Our target was the halobacterial output domain-containing protein from Halococcus, or possibly one domain of it: MSTTESLTNRERVENALAALLETDENGNSYRYFRASDLNDIDPEVSGAIAGSHLPTIEEESPLSNGLVVDRYTDTDCGPTLWTVRREQ

We started from this antibody Fv, numbered sequentially along each chain: VH: QVQLVQSGAEVKKPGASVKVSCKASGYTFRYHDLNWVRQAPGQGLEWMGWISPMLGLTNYAQKVQGRVTMTADTSTSTAYMDLRSLRSDDTAVYYCAREYLRIDGDIREYIDVWGQGTTVTVSS VL: DIVMTQTPLSLSVTPGQPASISCKSSQSLLDSDGFTLLYWYLQKPGQPPQLLIYEASNRYSGVPDRFSGSGSGTDFTLKISRVEAEDVGIYYCMQDLKLPYTFGQGTKVEIK

Co-folded model of the target and the binder:
């Protein structure tokens, strides 16, 4: 098997977030999601993989491609609900 | 019991400002967006914008962009809509309305509970 | 903006008879997740609007089963199987697929 550059787990999570947002027709809208919802977009992104990266992505937001991730609910109150949007 | 209680009627002159309050009870205020919708006398409903108390985000209808500021105070569970440079065609009943966020299963949103309305009259 | 067009604008109904209200949108209200973002509200005299139907066909909690919503894409219908005196008011369809959220012009329902 030839060596090909594969996406890191962090890159897969970021790509899944961008893809989730691309389905929104409102342009300025944000999307709610749980970490496990990204698995519907990329089967290689488990809820555990997404959940391990989302806090850091949130902290680093806005990302260089303009993505902004925010925590909508705290894990102390049950499953974490996140939002993703593009920077204004 | 989910309830939105708005401030009382206002009479204003053109060029003035009005600030309408909307106090929420019976639910976790910061988890639900609030919409503002107005209704001119004998007319239909016109969406003005929404505020997300959790995210600190707003979105305003283009018709009122630049004249409206929507804010929320999570410590008092109260939202505010400030409309400036009033004109006679701003005469309306102003409603706040909760956008319910359902996360039990699919993530769904819909406007379900409305305040009683605040009549704002703008006349010379 | 998505234009919402209701017909008729006024409807006079004999008590106990059915009523039907049409709402047409200028573009499809189907979202990317497969839900149809069309809502029906009733505004009784002197009251704020109240939610009847969400996502085209789901009755909101406490709404009597004589109310039903149907339709897809751009064509939607609210039906009242037997109109009662308490159903008097103005009915609005609304979409929240795209900003700005927009309402139909309203259909006033009266009892003959």
């Amino acid at each position: 098997m030839s060596t090909t550059e594969s996406l890191t787990n962090r890159e897969r999570v970021e790509n899944a977030l961008a893809a989730l947002l691309e389905t929104d027709e409102n342009g300025n809208s944000y999307r709610y999601f749980r970490a496990s919802d990204l698995n519907d977009i990329d089967p290689e992104v488990s809820g555990a993989i997404a959940g391990s990266h989302l806090p850091t992505i949130e902290e680093e937001s806005p990302l260089s491609n303009g993505l902004v991730v925010d925590r909508y609910t705290d894990t102390d109150c049950g499953p974490t609900l996140w939002t993703v949007r593009r920077e204004q | 019991q989910v309830q939105l209680v708005q401030s009382g009627a206002e009479v204003k002159k053109p060029g003035a400002s009005v600030k309408v309050s909307c106090k929420a009870s019976g639910y976790t205020f910061r988890y639900h967006d609030l919409n503002w919708v107005r209704q001119a006398p004998g007319q239909g409903l016109e969406w003005m914008g929404w505020i997300s108390p959790m995210l600190g985000l707003t979105n305003y209808a283009q018709k009122v962009q630049g004249r409206v500021t929507m804010t929320a105070d999570t410590s008092t569970s109260t939202a505010y809509m400030d409309l400036r440079s009033l004109r006679s065609d701003d005469t309306a009943v102003y409603y706040c309305a909760r956008e319910y966020l359902r996360i039990d299963g699919d993530i769904r949103e819909y406007i379900d509970v409305w305040g009683q309305g605040t009549t704002v009259t703008v006349s010379s | 903006d998505i234009v919402m067009t209701q017909t008729p604008l006024s409807l006079s109904v004999t008590p106990g008879q059915p009523a039907s209200i049409s709402c047409k949108s200028s573009q499809s209200l189907l979202d990317s997740d497969g839900f149809t973002l069309l809502y029906w509200y009733l505004q009784k005299p002197g009251q704020p609007p109240q939610l009847l139907i969400y996502e085209a066909s789901n009755r909101y909690s406490g709404v009597p089963d004589r109310f039903s919503g149907s339709g897809s894409g751009t064509d939607f219908t609210l039906k009242i199987s037997r109109v009662e005196a308490e159903d008097v008011g103005i009915y609005y369809c609304m979409q929240d697929l795209k900003l700005p959220y927009t309402f139909g012009q309203g259909t006033k329902v009266e009892i003959k």

Every structure and every verdict on binding here came from computation, and none from experiment.

In the first round, heavy L57->E, heavy N59->S and light L99->F together made the binder less sticky toward the target, as modelled. Heavy L57, in CDR-H2, had rested against target R85, heavy N59 had no stable partner, and light L99 only grazed target N26. The variant could not be placed reliably on the target, so we had no new contacts to explain the loss, and we kept the starting design as the parent.

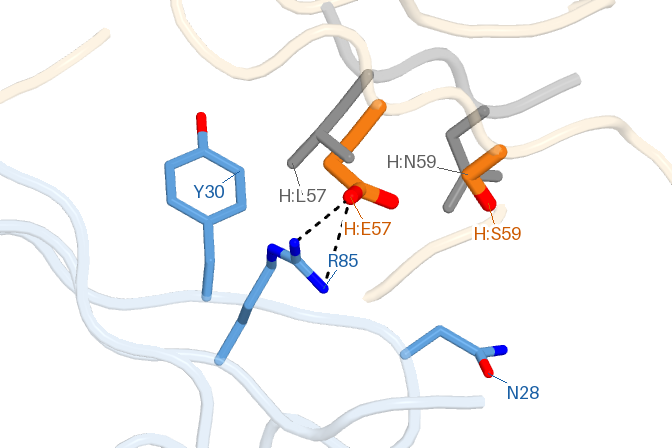
Heavy L57->E and N59->S near target N28, Y30 and R85, with old side chains in gray, new ones in orange and target residues in blue. Here and below, any dashes link polar atoms that lie close in one sampled model; a bond that most other predictions lack is treated as absent in the text.

Next, light D96->Q was predicted to leave binding unchanged. This CDR-L3 aspartate had only brushed target N26, and glutamine found no lasting contact. There was apparently little to lose here, and the parent stayed.

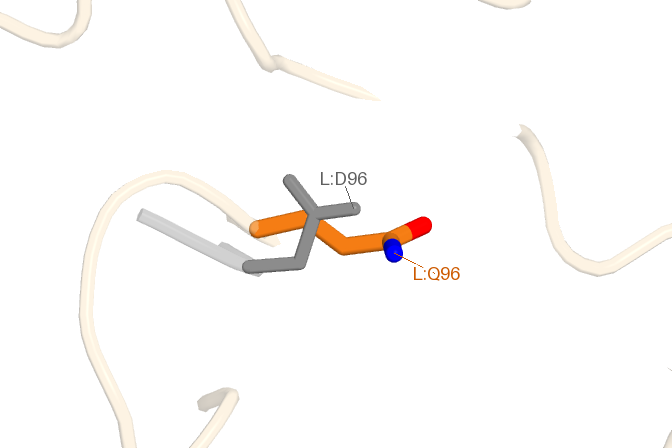
Light D96->Q, with no target residue close enough to draw.

For light D33->T, in CDR-L1, the computed call was flat binding. Threonine gave up the aspartate's salt bridge to target R31, while elsewhere heavy Y31 settled against target Y72. Either the bridge was worth little or the new packing offset it. We did not keep the replacement.

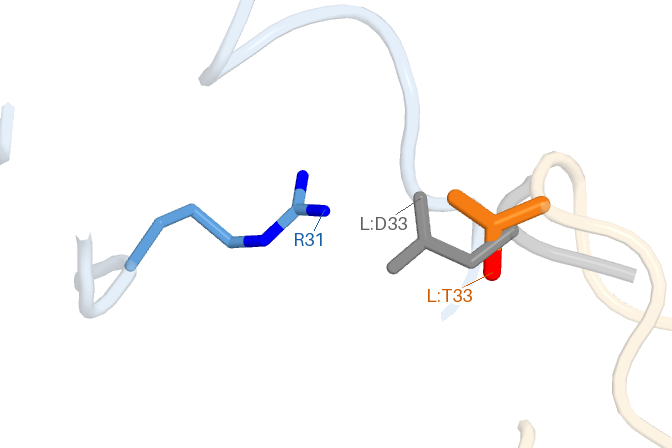
Light D33->T beside target R31.

Applied to the parent, heavy S52->N favored binding in the prediction. The CDR-H2 serine had hardly reached target Y30 and Y72. Asparagine hydrogen-bonded to three target tyrosines, Y30, Y32 and Y72, and also packed against Y30. Its amide reaches farther than serine's hydroxyl and can both donate and accept hydrogen bonds, which probably suited this cluster. Heavy Y31 also gained packing on target Y72, while light S32 lost its packing on target T23. This became the parent.

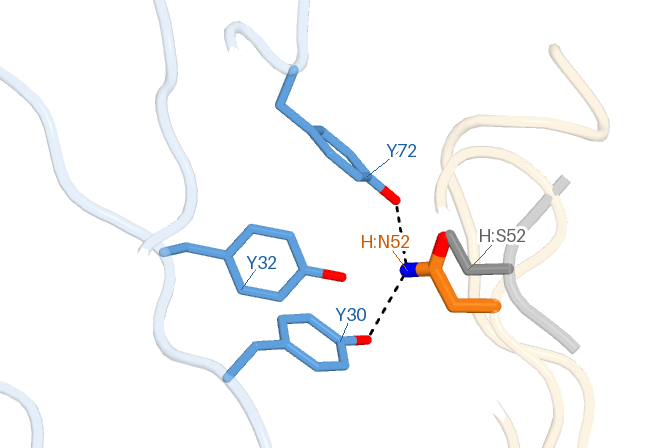
Heavy S52->N among target Y30, Y32 and Y72.

With heavy L57->D, binding was expected to decrease relative to that parent. Leucine had lain against target Y30 and R85, and aspartate kept only Y30. You might have hoped for a salt bridge to the arginine, but none appeared. A short, charged side chain was probably a poor substitute for leucine's nonpolar surface. A new backbone hydrogen bond between light L97 and target N26 did not rescue the variant, and leucine stayed.

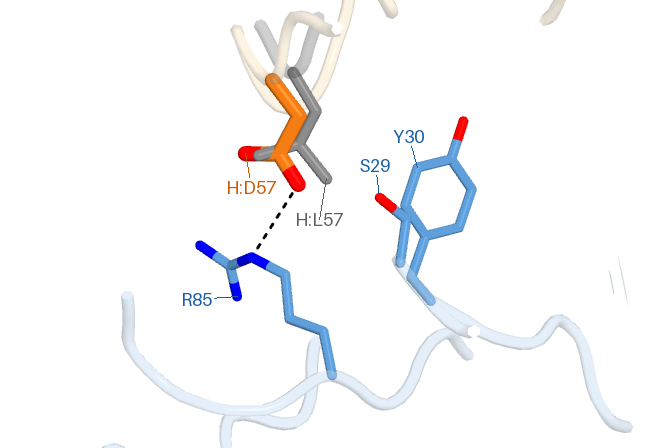
Heavy L57->D near target S29, Y30 and R85.

Light K98->N, in CDR-L3, left the modelled binder no more or less sticky. Lysine had packed against target N26, whereas the shorter asparagine just skimmed it, and heavy N52 lost its packing on target Y30. Neither contact seemed to count for much, and we retained the parent.

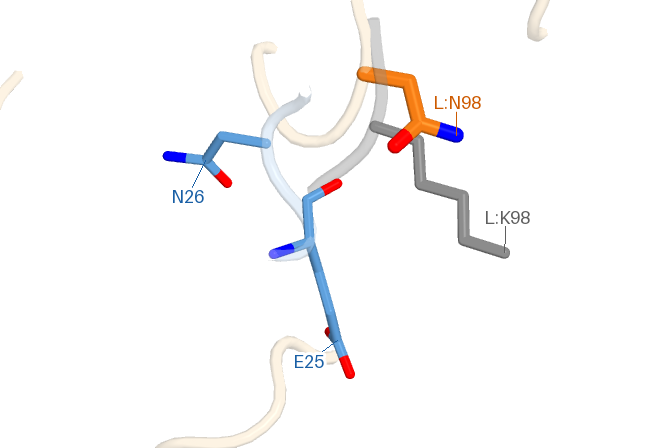
Light K98->N beside target E25 and N26.

The combination of heavy D33->N, heavy D106->P and light L97->R was predicted to strengthen binding. Heavy N33 preserved the hydrogen bond to target Y30, and heavy P106, like the aspartate before it, was marginal to target R34. The clearest change was in CDR-L3. Where leucine had scarcely met target E25 and N26, arginine packed against E25 and formed a salt bridge with it.

Around these changes, light L99 gained a backbone hydrogen bond to target N26 and packing on target N28, and heavy E109 hydrogen-bonded to target Y32. Light D33 lost its bridge to target R31, and heavy N52 its packing on target Y30. A positive charge beside that acidic loop plausibly helped, but we could not divide the credit. All three replacements went into the new parent.

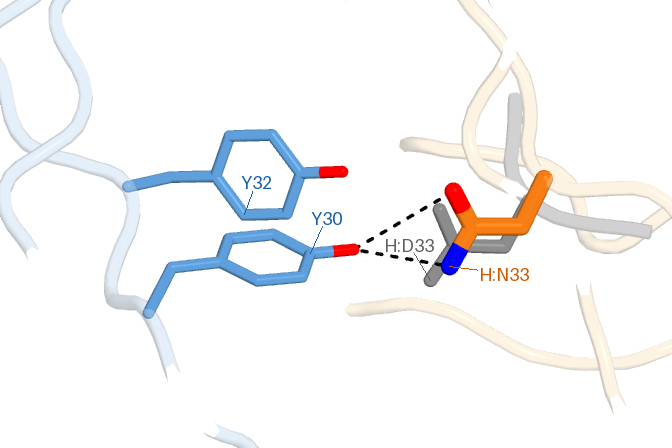
Heavy D33->N beside target Y30 and Y32.

For heavy L101->I, the computed call was binding sharply down. This CDR-H3 leucine had packed against both target Y32 and Y72. Isoleucine held only Y32, and heavy E109 lost its hydrogen bond to that same tyrosine. The two side chains have the same atoms, but isoleucine branches closer to the backbone, so shape was the likely problem. We kept leucine.

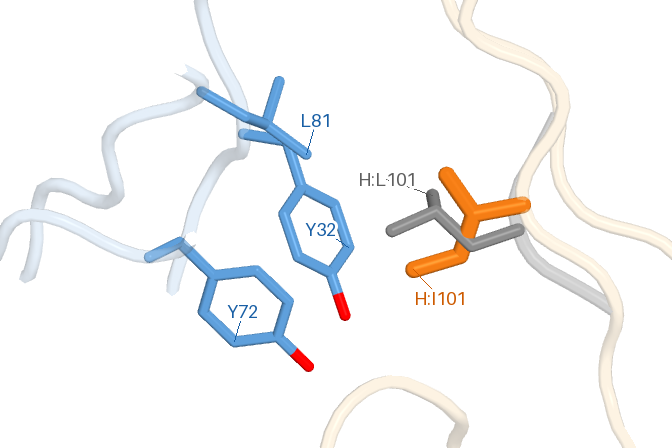
Heavy L101->I near target Y32, Y72 and L81.

Applied together, light D31->Y, S32->N and R97->K were neutral for predicted binding. The two CDR-L1 positions had lacked stable contacts. Now both packed against target E25 and hydrogen-bonded to it, and light N32 also bonded to the backbone of target T23. But lysine lost the arginine's packing and salt bridge with E25, despite carrying the same charge. Gains and losses may have cancelled, and the parent stood.

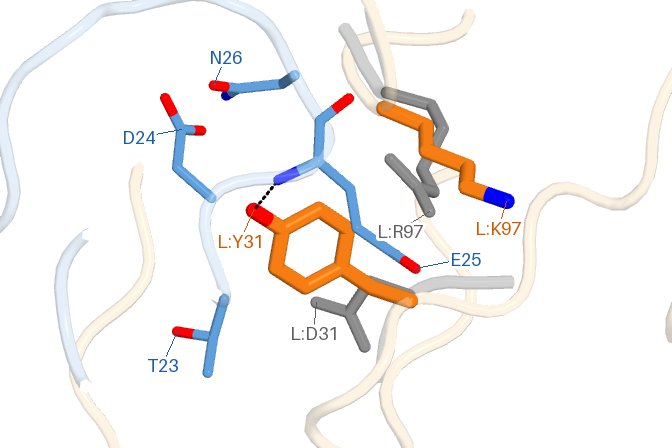
Light D31->Y and R97->K near target T23, D24, E25 and N26.

Once heavy L57->Y, I103->V and G105->S were combined with light R97->H, binding was expected to fall far below the parent's. The tyrosine added packing and a hydrogen bond with target R85. In CDR-H3, however, heavy positions 103 and 105 both lost their backbone hydrogen bonds to target R34, although heavy D104 picked one up. Histidine still lay against target E25 but made no salt bridge, and heavy E109 lost its bond to target Y32. These losses probably outweighed the gains, which included extra packing on target N28 and L81. We carried none of the four forward.

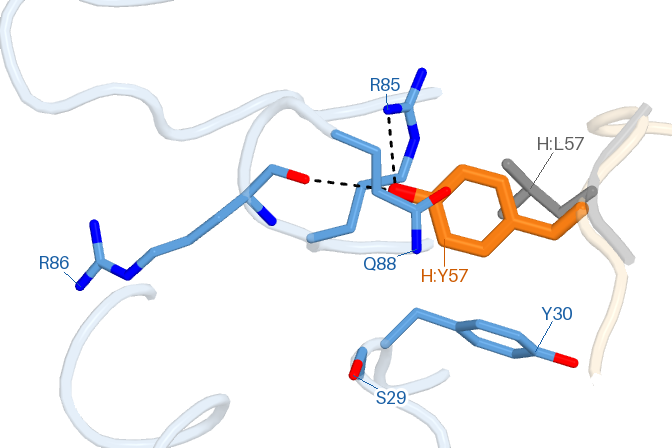
Heavy L57->Y near target S29, Y30, R85, R86 and Q88.

Heavy R30->K, in CDR-H1, made no real difference to how sticky the binder was predicted to be. Arginine had grazed target Y72, and lysine grazed Y72 and D74. One loosely engaged positive charge had replaced another, and the parent remained.

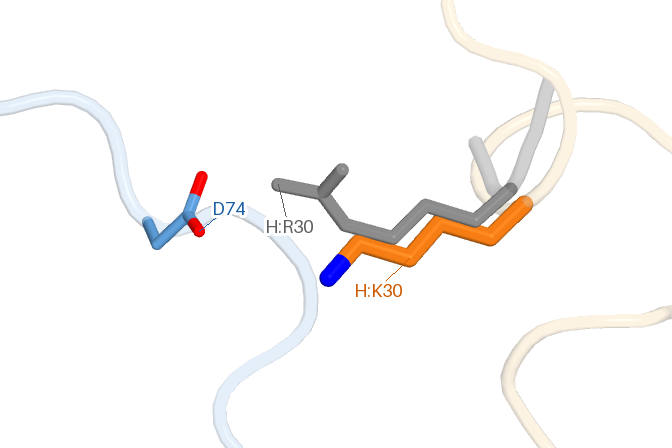
Heavy R30->K near target D74.

Heavy R30->K, M54->K and I103->T, together with light D96->N, were predicted to strengthen binding. This time heavy K30 formed a salt bridge with target D74. Heavy K54 packed against target Y72 as methionine had, presumably using the nonpolar stretch of its side chain. Heavy T103 kept the backbone hydrogen bond to target R34 but gave up packing on target L81. Light N96 had no stable partner, and heavy W50 gained packing on target N28.

It was tempting to credit the salt bridge, but remember that the same lysine alone had been neutral. The predicted gain belonged to the set, and the set became the parent.

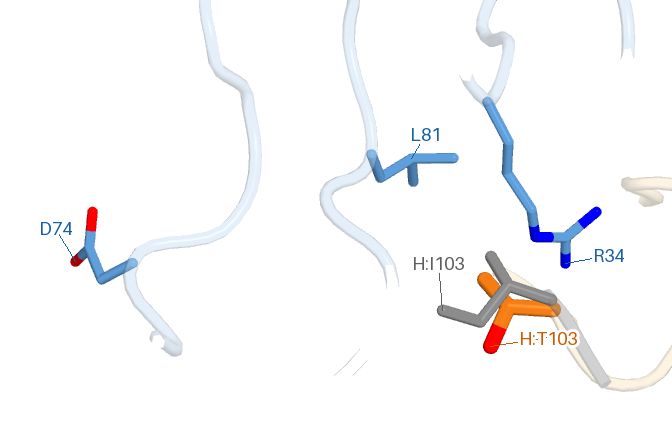
Heavy I103->T near target R34, D74 and L81.

The computed call for heavy L55->T was a steep drop in binding. This CDR-H2 leucine had nestled against target Y30, D70, Y72 and T83, and threonine kept only a glancing touch on Y72. Being shorter and more polar, it probably left that patch unfilled. Leucine stayed.

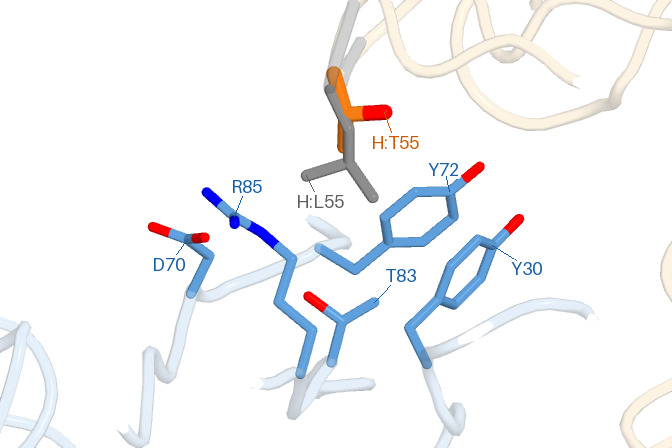
Heavy L55->T among target Y30, D70, Y72, T83 and R85.

Applied to the parent, heavy L55->K, heavy G105->Y and light R97->F strongly disfavored binding in the model. Lysine made a salt bridge to target D70 and still packed on Y72, but it lost Y30 and T83 and brought its positive charge close to target R85. Tyrosine traded the glycine's backbone bond to target R34 for a hydrogen bond to target D40, and phenylalanine lost the bridge to target E25. The new polar contacts apparently could not pay for the old ones, though we could not single out a cause. The parent was retained.

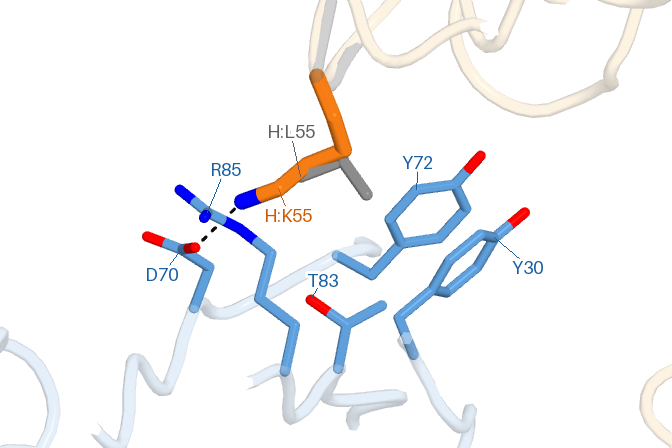
Heavy L55->K among target Y30, D70, Y72, T83 and R85.

With heavy L55->M, heavy L101->W and light R97->Q, binding was expected to decrease greatly. These replacements altered both leucines that packed on the target's tyrosines and removed the charge paired with target E25. No trustworthy binding arrangement emerged, so there were no new contacts to explain the result. We set the variant aside.

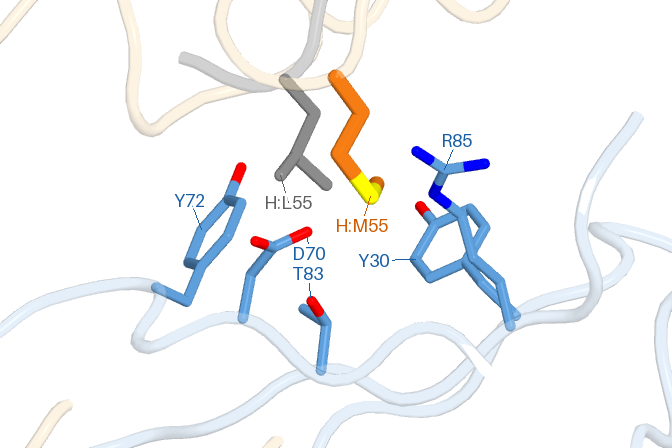
Heavy L55->M among target Y30, D70, Y72, T83 and R85.

Heavy Y31->E, K54->L and L57->Y, along with light K98->R, rendered the modelled binder far less sticky. In the parent, heavy Y31 had packed against target Y72 and T73 and hydrogen-bonded to both the backbone and side chain of D74. Glutamate kept the backbone bond to Y72 and the packing on T73 but lost the rest, and its charge may have been unwelcome near that aspartate.

Heavy L54 still packed on target Y72, heavy Y57 again engaged target R85, and light R98 bonded to the backbone of target E25, while heavy L55 slipped off target Y30. Losing the CDR-H1 tyrosine was a plausible cause, but it was not tested alone. We kept the parent.

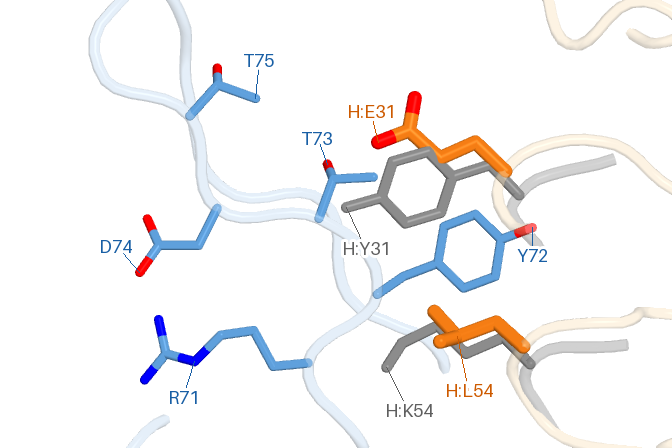
Heavy Y31->E and K54->L near target R71, Y72, T73, D74 and T75.

Heavy N52->D was predicted to weaken binding severely. Aspartate kept hydrogen bonds to target Y30 and Y72, and even packed against both, but it lost the bond to target Y32. Heavy Y31 also lost its backbone bond to target Y72. Aspartate is nearly the same shape as asparagine, so the likely trouble was enclosing a charge that could only accept hydrogen bonds. Asparagine stayed.

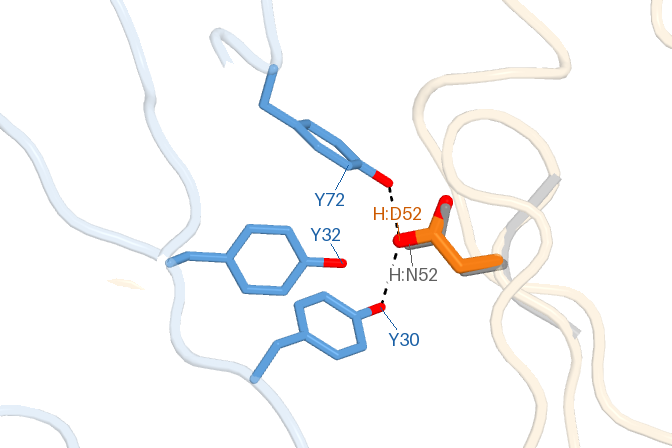
Heavy N52->D among target Y30, Y32 and Y72.

That left the parent as our best design, with far better predicted binding than the start and a confidently modelled interface. It carried heavy R30->K, D33->N, S52->N, M54->K, I103->T and D106->P, plus light D96->N and L97->R.

Its sequence was: VH: QVQLVQSGAEVKKPGASVKVSCKASGYTFKYHNLNWVRQAPGQGLEWMGWINPKLGLTNYAQKVQGRVTMTADTSTSTAYMDLRSLRSDDTAVYYCAREYLRTDGPIREYIDVWGQGTTVTVSS VL: DIVMTQTPLSLSVTPGQPASISCKSSQSLLDSDGFTLLYWYLQKPGQPPQLLIYEASNRYSGVPDRFSGSGSGTDFTLKISRVEAEDVGIYYCMQNRKLPYTFGQGTKVEIK

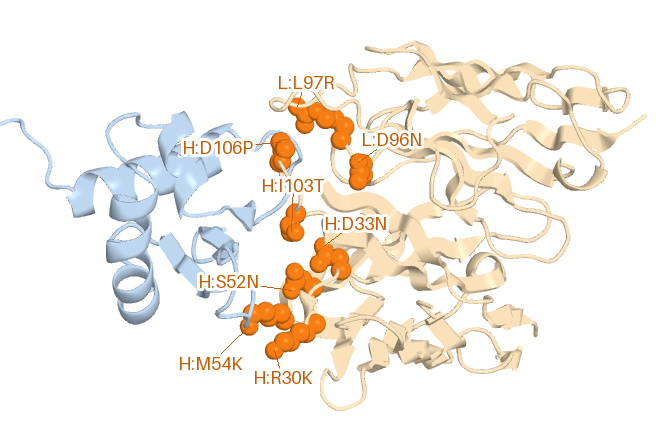
The whole final complex, with the target in pale blue, the binder in pale orange and side chains that differ from the start as orange spheres.

So what did this target want? Above all, the predictions favored a close fit to its tyrosines Y30, Y32 and Y72. That meant a neutral amide at heavy 52 bonding to all three, with leucines at heavy 55, 57 and 101 packing against them. Those positions had the clearest evidence, because each was changed alone.

With less certainty, the predictions favored tyrosine at heavy 31 along target Y72 to D74, and a CDR-H3 backbone that bonded to target R34 through heavy T103 and G105. They also favored positive partners for the acidic loops, with arginine at light 97 for target E25 and lysine at heavy 30 for D74. Light 33, 96 and 98 tolerated the replacements tried singly.

The predictions argued against aspartate at heavy 52 or 57, threonine at heavy 55 and isoleucine at heavy 101, and against buying new polar contacts at the cost of the packing around the target's tyrosines.